Target, a MoaD/ThiS family protein from Pyrodictiaceae: MNVLVNSNYYLRKLREGRLANINRQSQQDNTTIEVEVIGSLSAKLRTTKLVFSVKGRITVEELLALLANKLTSIFHNARPKPGILIFINGRDYRVYSKDELLGDRLKVVIIQVFHGG

Starting binder, a 117-residue nanobody: QVQLQESGGGLVQAGGSLRLSCAASGSTSSITYYGWYRQAPGKQRELVAVITDVRTAYADSVKGRFTISRDNAKNTVYLQMDSLRPEDTAVYYCNAVDLTYGTKEYWGQGTQVTVSS

Here is the predicted structure of the unmutated complex.
């Protein structure tokens, strides 16, 4: 299964579980998400960069769910594991409001401060 | 565009304390996080502590003994090192990272910390 091609499908499934209105036929601006993994974590994950797009705008909660789906080893219950820091457009993700829609170009940086082993 | 200058290193007995300072100058308002790294002879440089707008994080090897803090009025980041051990001997580097426009990293020249038994 090609997870990179199906990010919009995954978002739709997340939103279906929330009783959200699903009937959107109009064209929407894409959100481009660039994820960079820095330091020892990049060697551990054997990747330094991921780039993908989704239709429409997303919240920080939706972004975390997408990241957890793509980088399963560093998340637990759609939250980064201890010692993992995540920055969105130069700010710690925790500074964004839960329901705030993020912009259309997201630079996500992930760094590990300490190791489990 | 950002300059970092460390100070406060030196020779100290095991069990002692030192406080390192990192004075930042230039375009510092865009810095996403500051960090302290250390490198012992023959070893890879390792992340020791990070401070962001909303939290701090530490390597397991120093948690409980080291404290990172900052004084925004002085544009200075500190590393308080208590209960020092011979294995803390290293060159300590201040690091500043700007993630708002690409990834820009700034490094100080380093300061030597030597812990004698």
């Amino acid at each position: 299964m090609n997870v990179l091609v199906n990010s919009n499908y995954y978002l739709r499934k997340l939103r279906e579980g929330r009783l959200a209105n699903i009937n959107r036929q109009s064209q929407q601006d894409n959100t481009t998400i660039e994820v960079e993994v820095i330091g020892s974590l990049s060697a551990k994950l054997r990747t330094t960069k991921l780039v993908f797009s989704v239709k429409g705008r997303i919240t920080v909660e939706e972004l975390l769910a997408l990241l957890a789906n793509k980088l399963t080893s560093i998340f637990h219950n759609a939250r980064p594991k201890p010692g993992i820091l995540i920055f969105i457009n130069g700010r710690d993700y925790r500074v964004y409001s839960k329901d705030e829609l993020l912009g259309d170009r997201l630079k996500v940086v992930i760094i590990q401060v300490f190791h489990g082993g | 565009q950002v300059q970092l200058q460390e100070s406060g290193g030196g020779l100290v007995q095991a069990g002692g304390s030192l406080r390192l300072s990192c004075a930042a100058s230039g375009s510092t308002s865009s810095i996403t996080y500051y960090g302290w790294y250390r490198q012992a002879p023959g070893k890879q440089r390792e992340l020791v502590a990070v401070i962001t707008d909303v939290r701090t994080a530490y390597a397991d090897s120093v948690k409980g003994r080291f404290t990172i803090s900052r004084d925004n009025a002085k544009n200075t980041v500190y590393l308080q090192m208590d209960s020092l051990r011979p294995e803390d001997t290293a060159v300590y580097y201040c690091n500043a990272v700007d993630l708002t426009y690409g990834t820009k990293e700034y490094w100080g020249q380093g300061t030597q910390v030597t812990v004698s038994s």

Residues are numbered sequentially along each chain, not by an antibody scheme. All structures and outcomes were predicted by computation, and none was tested experimentally.

The site on the target centred on the hydrophobic strand residues L85, F87, V109 and I111. Beside them lay a loop carrying G90, R91 and D92, the helical residues R94 and V95, and V113 and F114 near the C-terminus. The starting binder met this surface with all three complementarity-determining regions (CDRs) and framework residue L47.

## Step 1: R55P

In this binder, R55P reduced predicted binding. R55 in CDR2 had rested against target L85, although its positive charge lay near that of target R94. With proline, the binder could not be placed reliably. Losing the long side chain or constraining the backbone may have cost more than removing the charge gained. Arginine was retained.

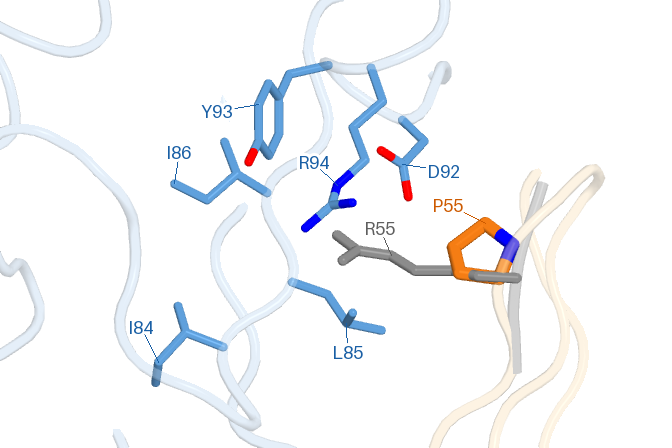
R55P laid onto the earlier pose, with the old side chain in gray, the new one in orange and target residues including L85, D92 and R94 in blue. Here and below, any dashes link polar atoms that lie close in one sampled model; only those that persist from model to model count as bonds in the text.

## Step 2: A59F

The A59F mutation compromised predicted affinity for the target. A59 in CDR2 had only grazed target V113 and F114, and the variant had no dependable binding orientation. Although those neighbours were hydrophobic, there may have been too little room for an aromatic ring. The starting design remained the best so far.

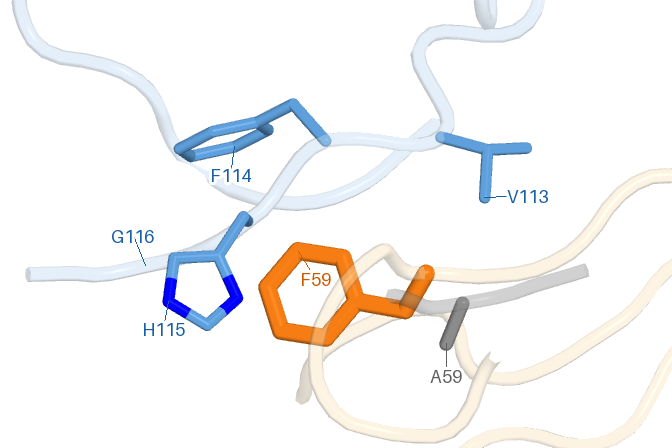
A59F beside target V113, F114, H115 and G116.

## Step 3: Y33F

Compared with the best design so far, the Y33F variant was predicted to bind more tightly. Y33 in CDR1 had lain against target F87 and I111; phenylalanine kept both contacts and added target L41. Elsewhere, binder Y37 met target S42 and binder A59 settled against target F114, while binder V54 lost target V95. A ring without a hydroxyl plausibly suited this nonpolar patch, though the gain may have depended on the accompanying shifts. Y33F was carried forward.

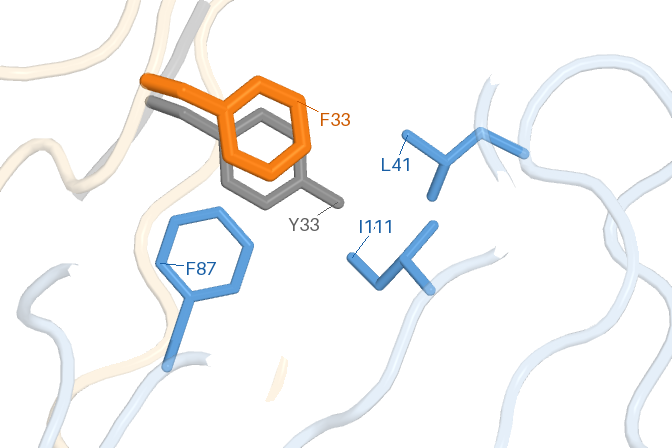
Y33F with target L41, F87 and I111.

## Step 4: S30G

S30G had essentially no effect on predicted binding. S30 in CDR1 had made only glancing contact with target R91, and glycine made no consistent contact at all. The serine side chain therefore appeared to contribute little, and the mutation was not adopted.

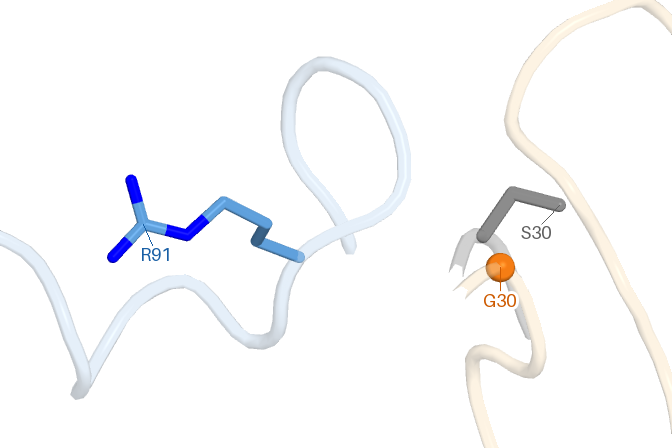
S30G near target R91.

## Step 5: D53E

The binder bearing D53E was predicted to hold the target better than the best design so far. D53 in CDR2 had scarcely reached target R91, whereas glutamate formed a salt bridge with it and leaned on target V95. The extra methylene probably brought the same negative charge within pairing distance. Binder V54 also regained target V95, while binder Y37 lost target S42. D53E was kept alongside Y33F.

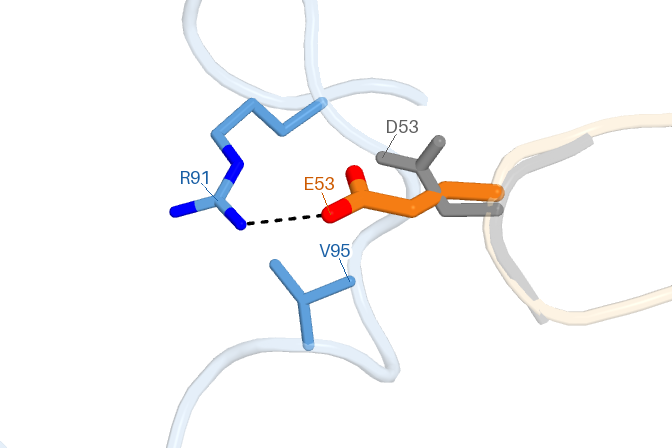
D53E with target R91 and V95.

## Step 6: T52R

Against the best design so far, T52R was predicted to leave the nanobody a far poorer binder. T52 in CDR2 had sat against target F87 and hydrogen-bonded to target D92. The variant could not be positioned with confidence. Arginine might have complemented the aspartate in charge, but it was probably too large to replace a short hydroxyl-bearing side chain here. Threonine stayed.

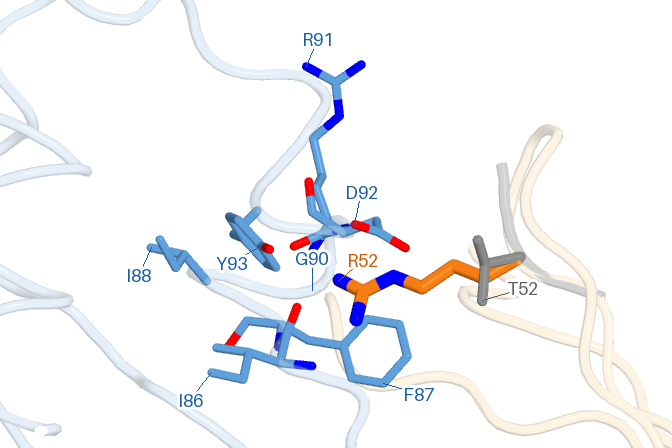
T52R laid onto the earlier pose, among target residues including F87, G90, R91 and D92.

## Step 7: V54I

In the Y33F/D53E binder, V54I reduced computed binding. Both side chains at this CDR2 position contacted target D92, R94 and V95, but the variant lost the hydrogen bond from binder T52 to target D92. The added carbon found no new partner and may have disturbed the loop in this design. The mutation was dropped.

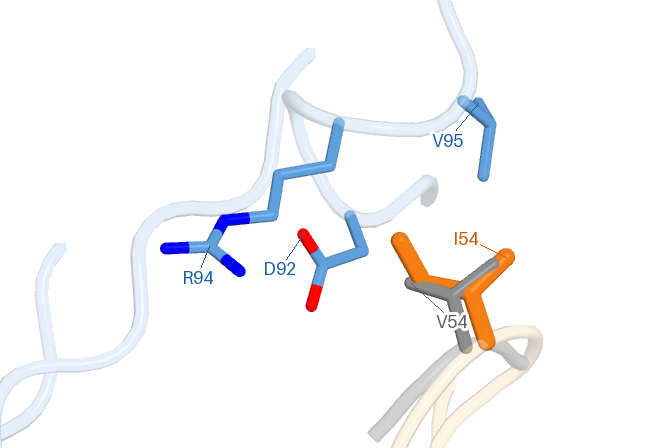
V54I against target D92, R94 and V95.

## Step 8: E105A

The E105A mutation lowered predicted affinity for the target. Neither glutamate nor alanine at this CDR3 position made a persistent contact with the target, so the contacts did not explain the loss. E105 was retained.

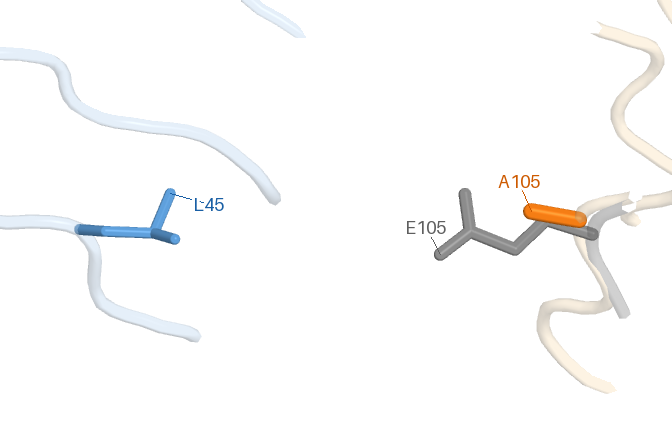
E105A shown with target L45.

## Step 9: T32S

Relative to the best design so far, the T32S variant bound more tightly in the predictions. T32 in CDR1 had pressed against target F87 and G90 and hydrogen-bonded to the G90 backbone. Serine preserved that bond and the F87 contact but gave up the packing against G90. Removing the methyl group may have let the hydroxyl sit more comfortably against the target loop. The best design so far became T32S/Y33F/D53E.

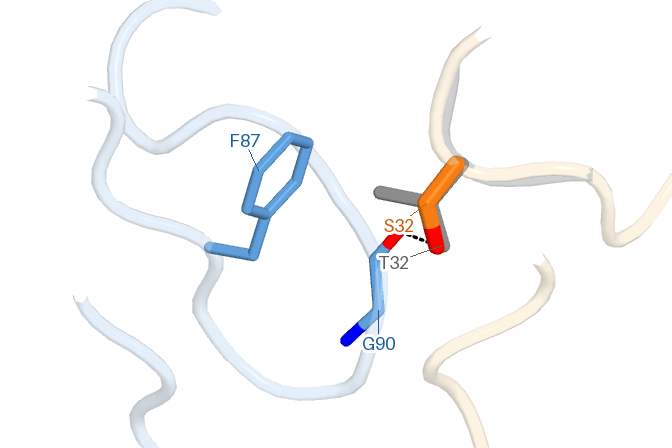
T32S with target F87 and G90, the old binder laid onto the new pose.

## Step 10: S32G

S32G weakened predicted binding. Glycine lost serine's hydrogen bond to the target G90 backbone and only brushed target F87 and G90. Contacts gained between binder V50 and target V113, and between binder L99 and target I111, did not compensate. The missing hydroxyl, perhaps together with a more flexible loop, was a likely cause. Serine was kept.

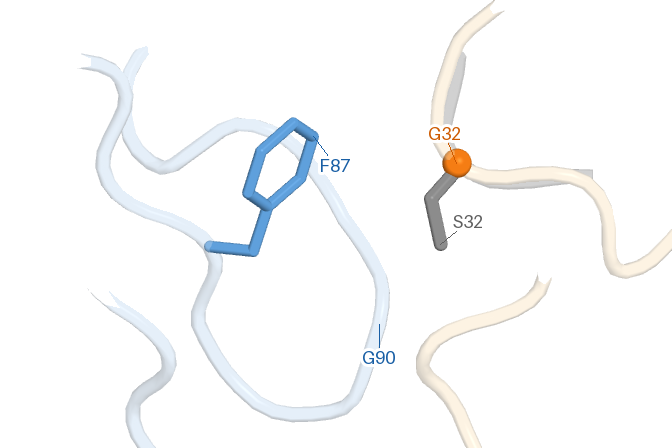
S32G beside target F87 and G90.

## Step 11: V54I

The binder bearing V54I, now made in the T32S/Y33F/D53E design, was predicted to hold the target about as well as the best design so far. Isoleucine again matched valine's contacts with target D92, R94 and V95, this time without the loss of binder T52's hydrogen bond. That difference may explain the milder outcome, but the larger residue helped in neither setting and was not adopted.

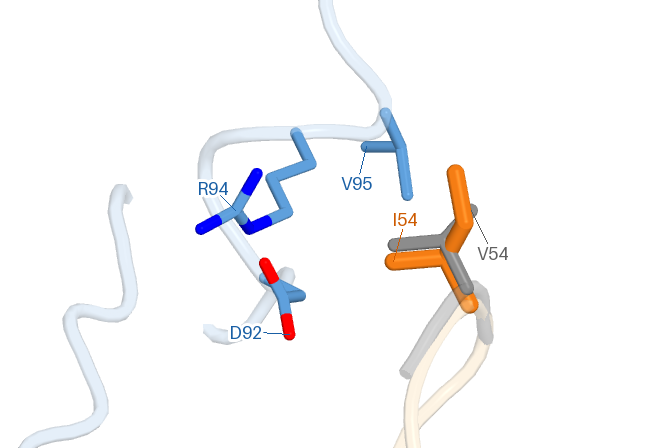
V54I with target D92, R94 and V95.

## Step 12: T103S

Against the best design so far, T103S was predicted to leave binding essentially unchanged. T103 in CDR3 had hydrogen-bonded to target E36 and K107 in the starting design, but by now it only skimmed K107. Serine did the same, suggesting that the methyl group mattered little. Threonine remained.

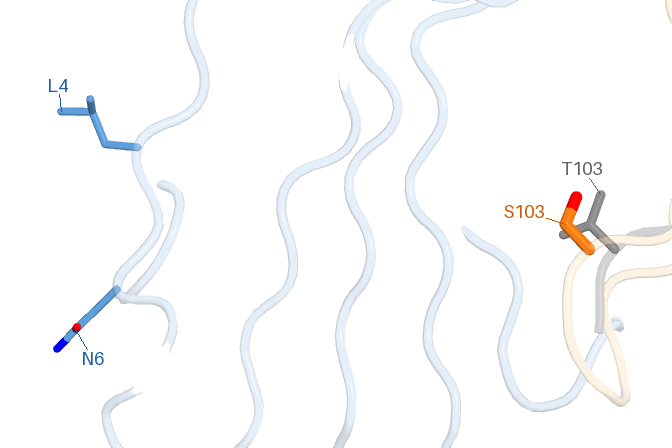
T103S shown with target L4 and N6.

## Step 13: T100S

In this binder, T100S did not appreciably alter predicted binding. T100 in CDR3 had lightly touched target N89, G90 and K107, and serine kept only a faint contact with G90. These marginal contacts seemed dispensable, and the mutation was not carried forward.

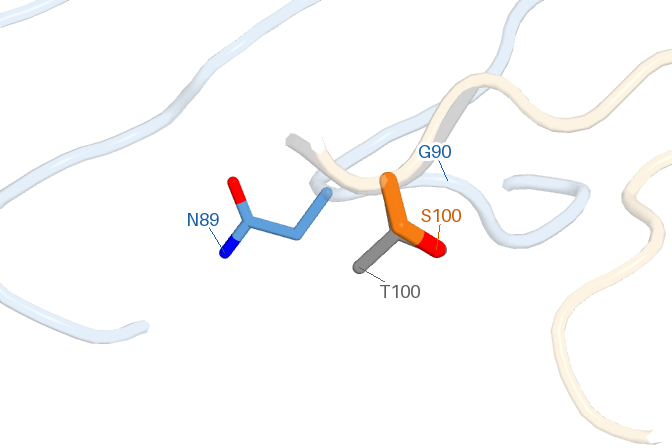
T100S near target N89 and G90.

## Step 14: V50F

The V50F mutation severely compromised predicted affinity for the target. V50 in CDR2 had rested on target L85. Phenylalanine reached target V113 and F114 as well, but binder V54 lost its contact with target R94. The bulky ring may have wedged CDR2 out of position, so that touching more hydrophobic residues gave a worse overall fit. Valine was retained.

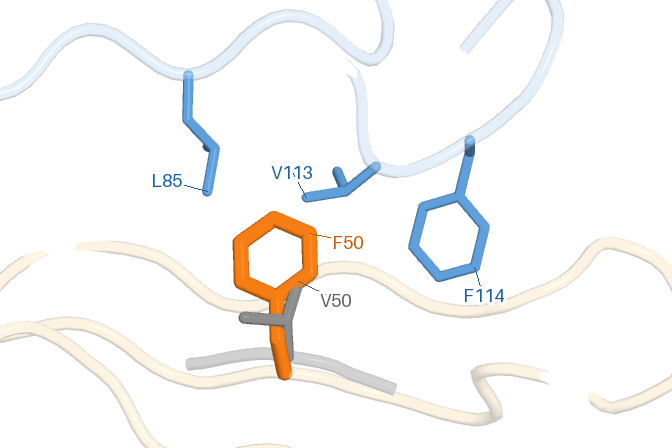
V50F among target L85, V113 and F114.

## Step 15: S32N

Compared with the best design so far, the S32N variant was predicted to bind far more weakly. Like serine, asparagine contacted target F87 and hydrogen-bonded to the target G90 backbone, so the contacts alone did not account for the drop. Taken with the threonine and glycine results, it suggested a tight space suited to a small hydroxyl side chain. S32 stayed.

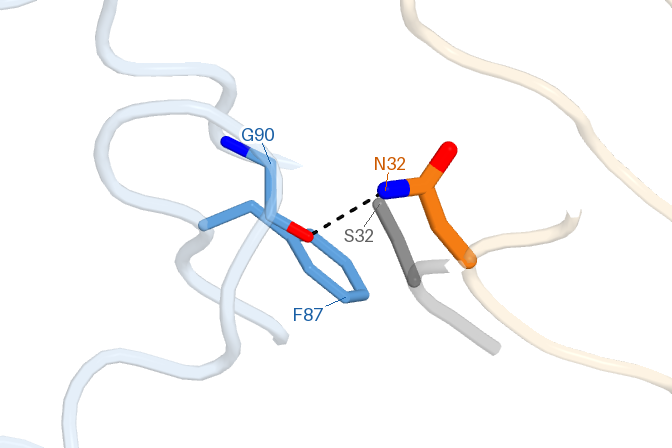
S32N against target F87 and G90.

## Step 16: E105N

E105N had no clear effect on modelled binding. Asparagine, like glutamate, formed no lasting contact with the target, although binder R55 gained a contact with target R94. Since removing the charge was tolerated here, charge loss alone was an unlikely explanation for the E105A result. E105N was not kept.

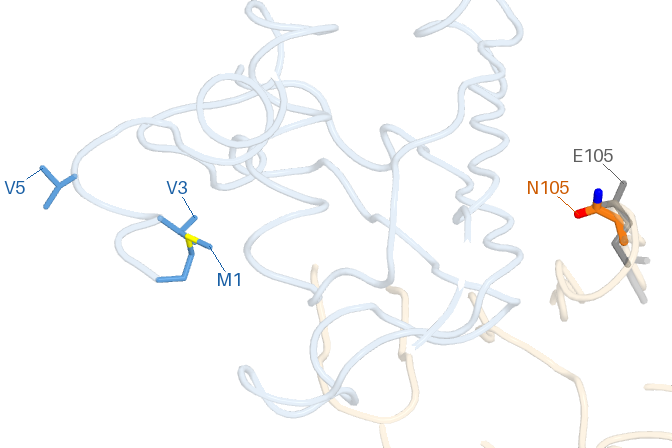
E105N shown with target M1, V3 and V5.

## Step 17: F33Y

The binder bearing F33Y was expected to stick to the target about as well as the best design so far. Both rings lay against target F87 and I111, and phenylalanine's earlier contact with target L41 was already absent. This reversion suggested that the advantage of Y33F had depended on the surrounding design. Phenylalanine was left in place.

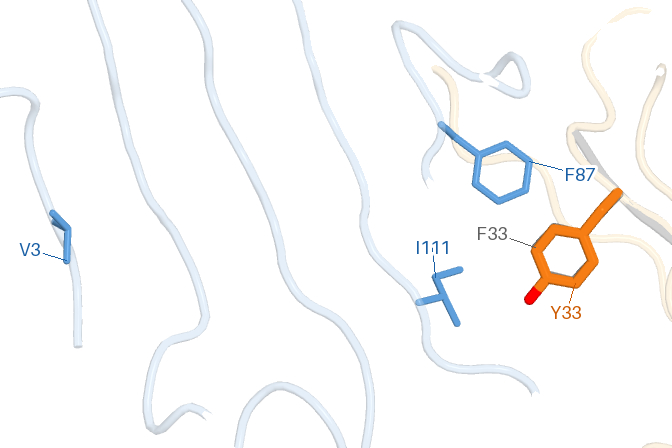
F33Y with target V3, F87 and I111.

## Step 18: E105P

Against the best design so far, E105P was predicted to leave the nanobody a similar binder. Neither residue engaged the target consistently, and this part of CDR3 apparently accommodated proline's restricted backbone. The mutation was not adopted.

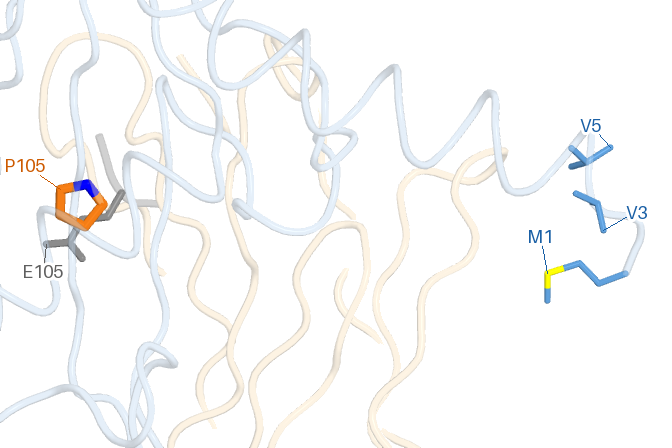
E105P shown with target M1, V3 and V5.

## Step 19: T100H

In this binder, T100H did not noticeably change computed binding. Histidine replaced threonine's light contacts with target N89, G90 and K107 with firmer packing against G90. As serine had also been tolerated, the position probably lay at a permissive edge of the interface. T100 was retained.

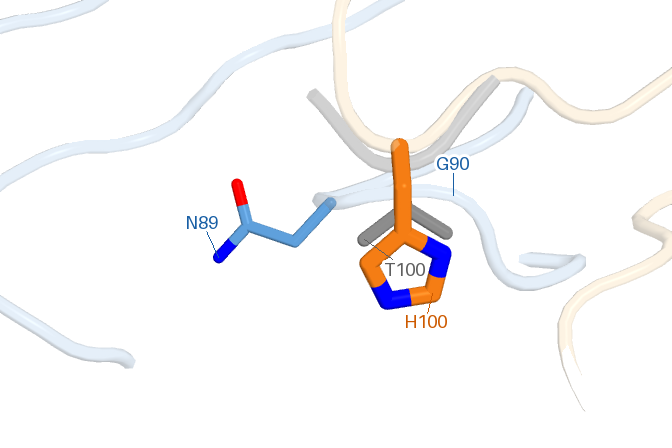
T100H beside target N89 and G90.

## The final design and what the target favours

The best design overall was T32S/Y33F/D53E: QVQLQESGGGLVQAGGSLRLSCAASGSTSSISFYGWYRQAPGKQRELVAVITEVRTAYADSVKGRFTISRDNAKNTVYLQMDSLRPEDTAVYYCNAVDLTYGTKEYWGQGTQVTVSS

It was predicted to bind far better than the starting nanobody, and its interface was modelled with confidence.

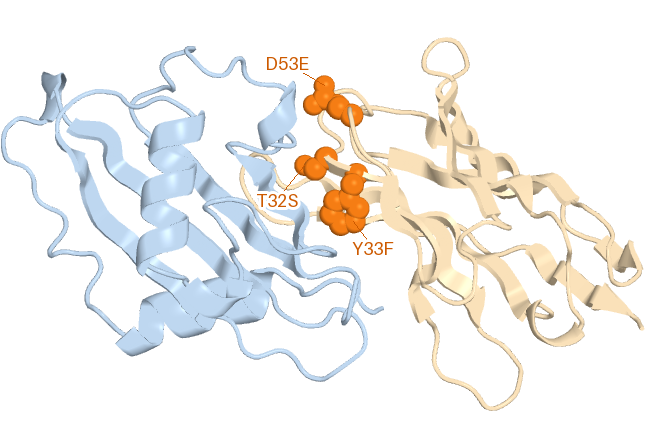
The whole final complex, with the target in pale blue, the binder in pale orange and the side chains changed by T32S/Y33F/D53E as orange spheres.

The predictions favoured a binder that covered the target's hydrophobic strands and made polar contacts with the adjoining loop. Binder S32, F33, T52 and L99 gathered around target F87, with F33 also reaching target I111 and L99 target V109. Binder V50, T52 and R55 covered target L85, while binder L47, A57 and A59 met target F114. Binder K63 added a hydrogen bond to the target G117 backbone.

Among the side chains tried, the predictions preferred serine at binder position 32 to bond with the target G90 backbone, threonine at 52 to bond with target D92, and glutamate at 53 to reach target R91. Either aromatic residue served at 33 in the final setting, and valine sufficed at 50 and 54. Substitutions at binder positions 30, 100, 103 and 105 offered no gain.

The predictions argued most strongly against added bulk at binder positions 32, 50 and 52. They also disfavoured glycine at 32, proline at 55, phenylalanine at 59 and, for no evident reason, alanine at 105. Overall, they favoured side chains closely sized to the site, with polar groups just long enough to reach their partners.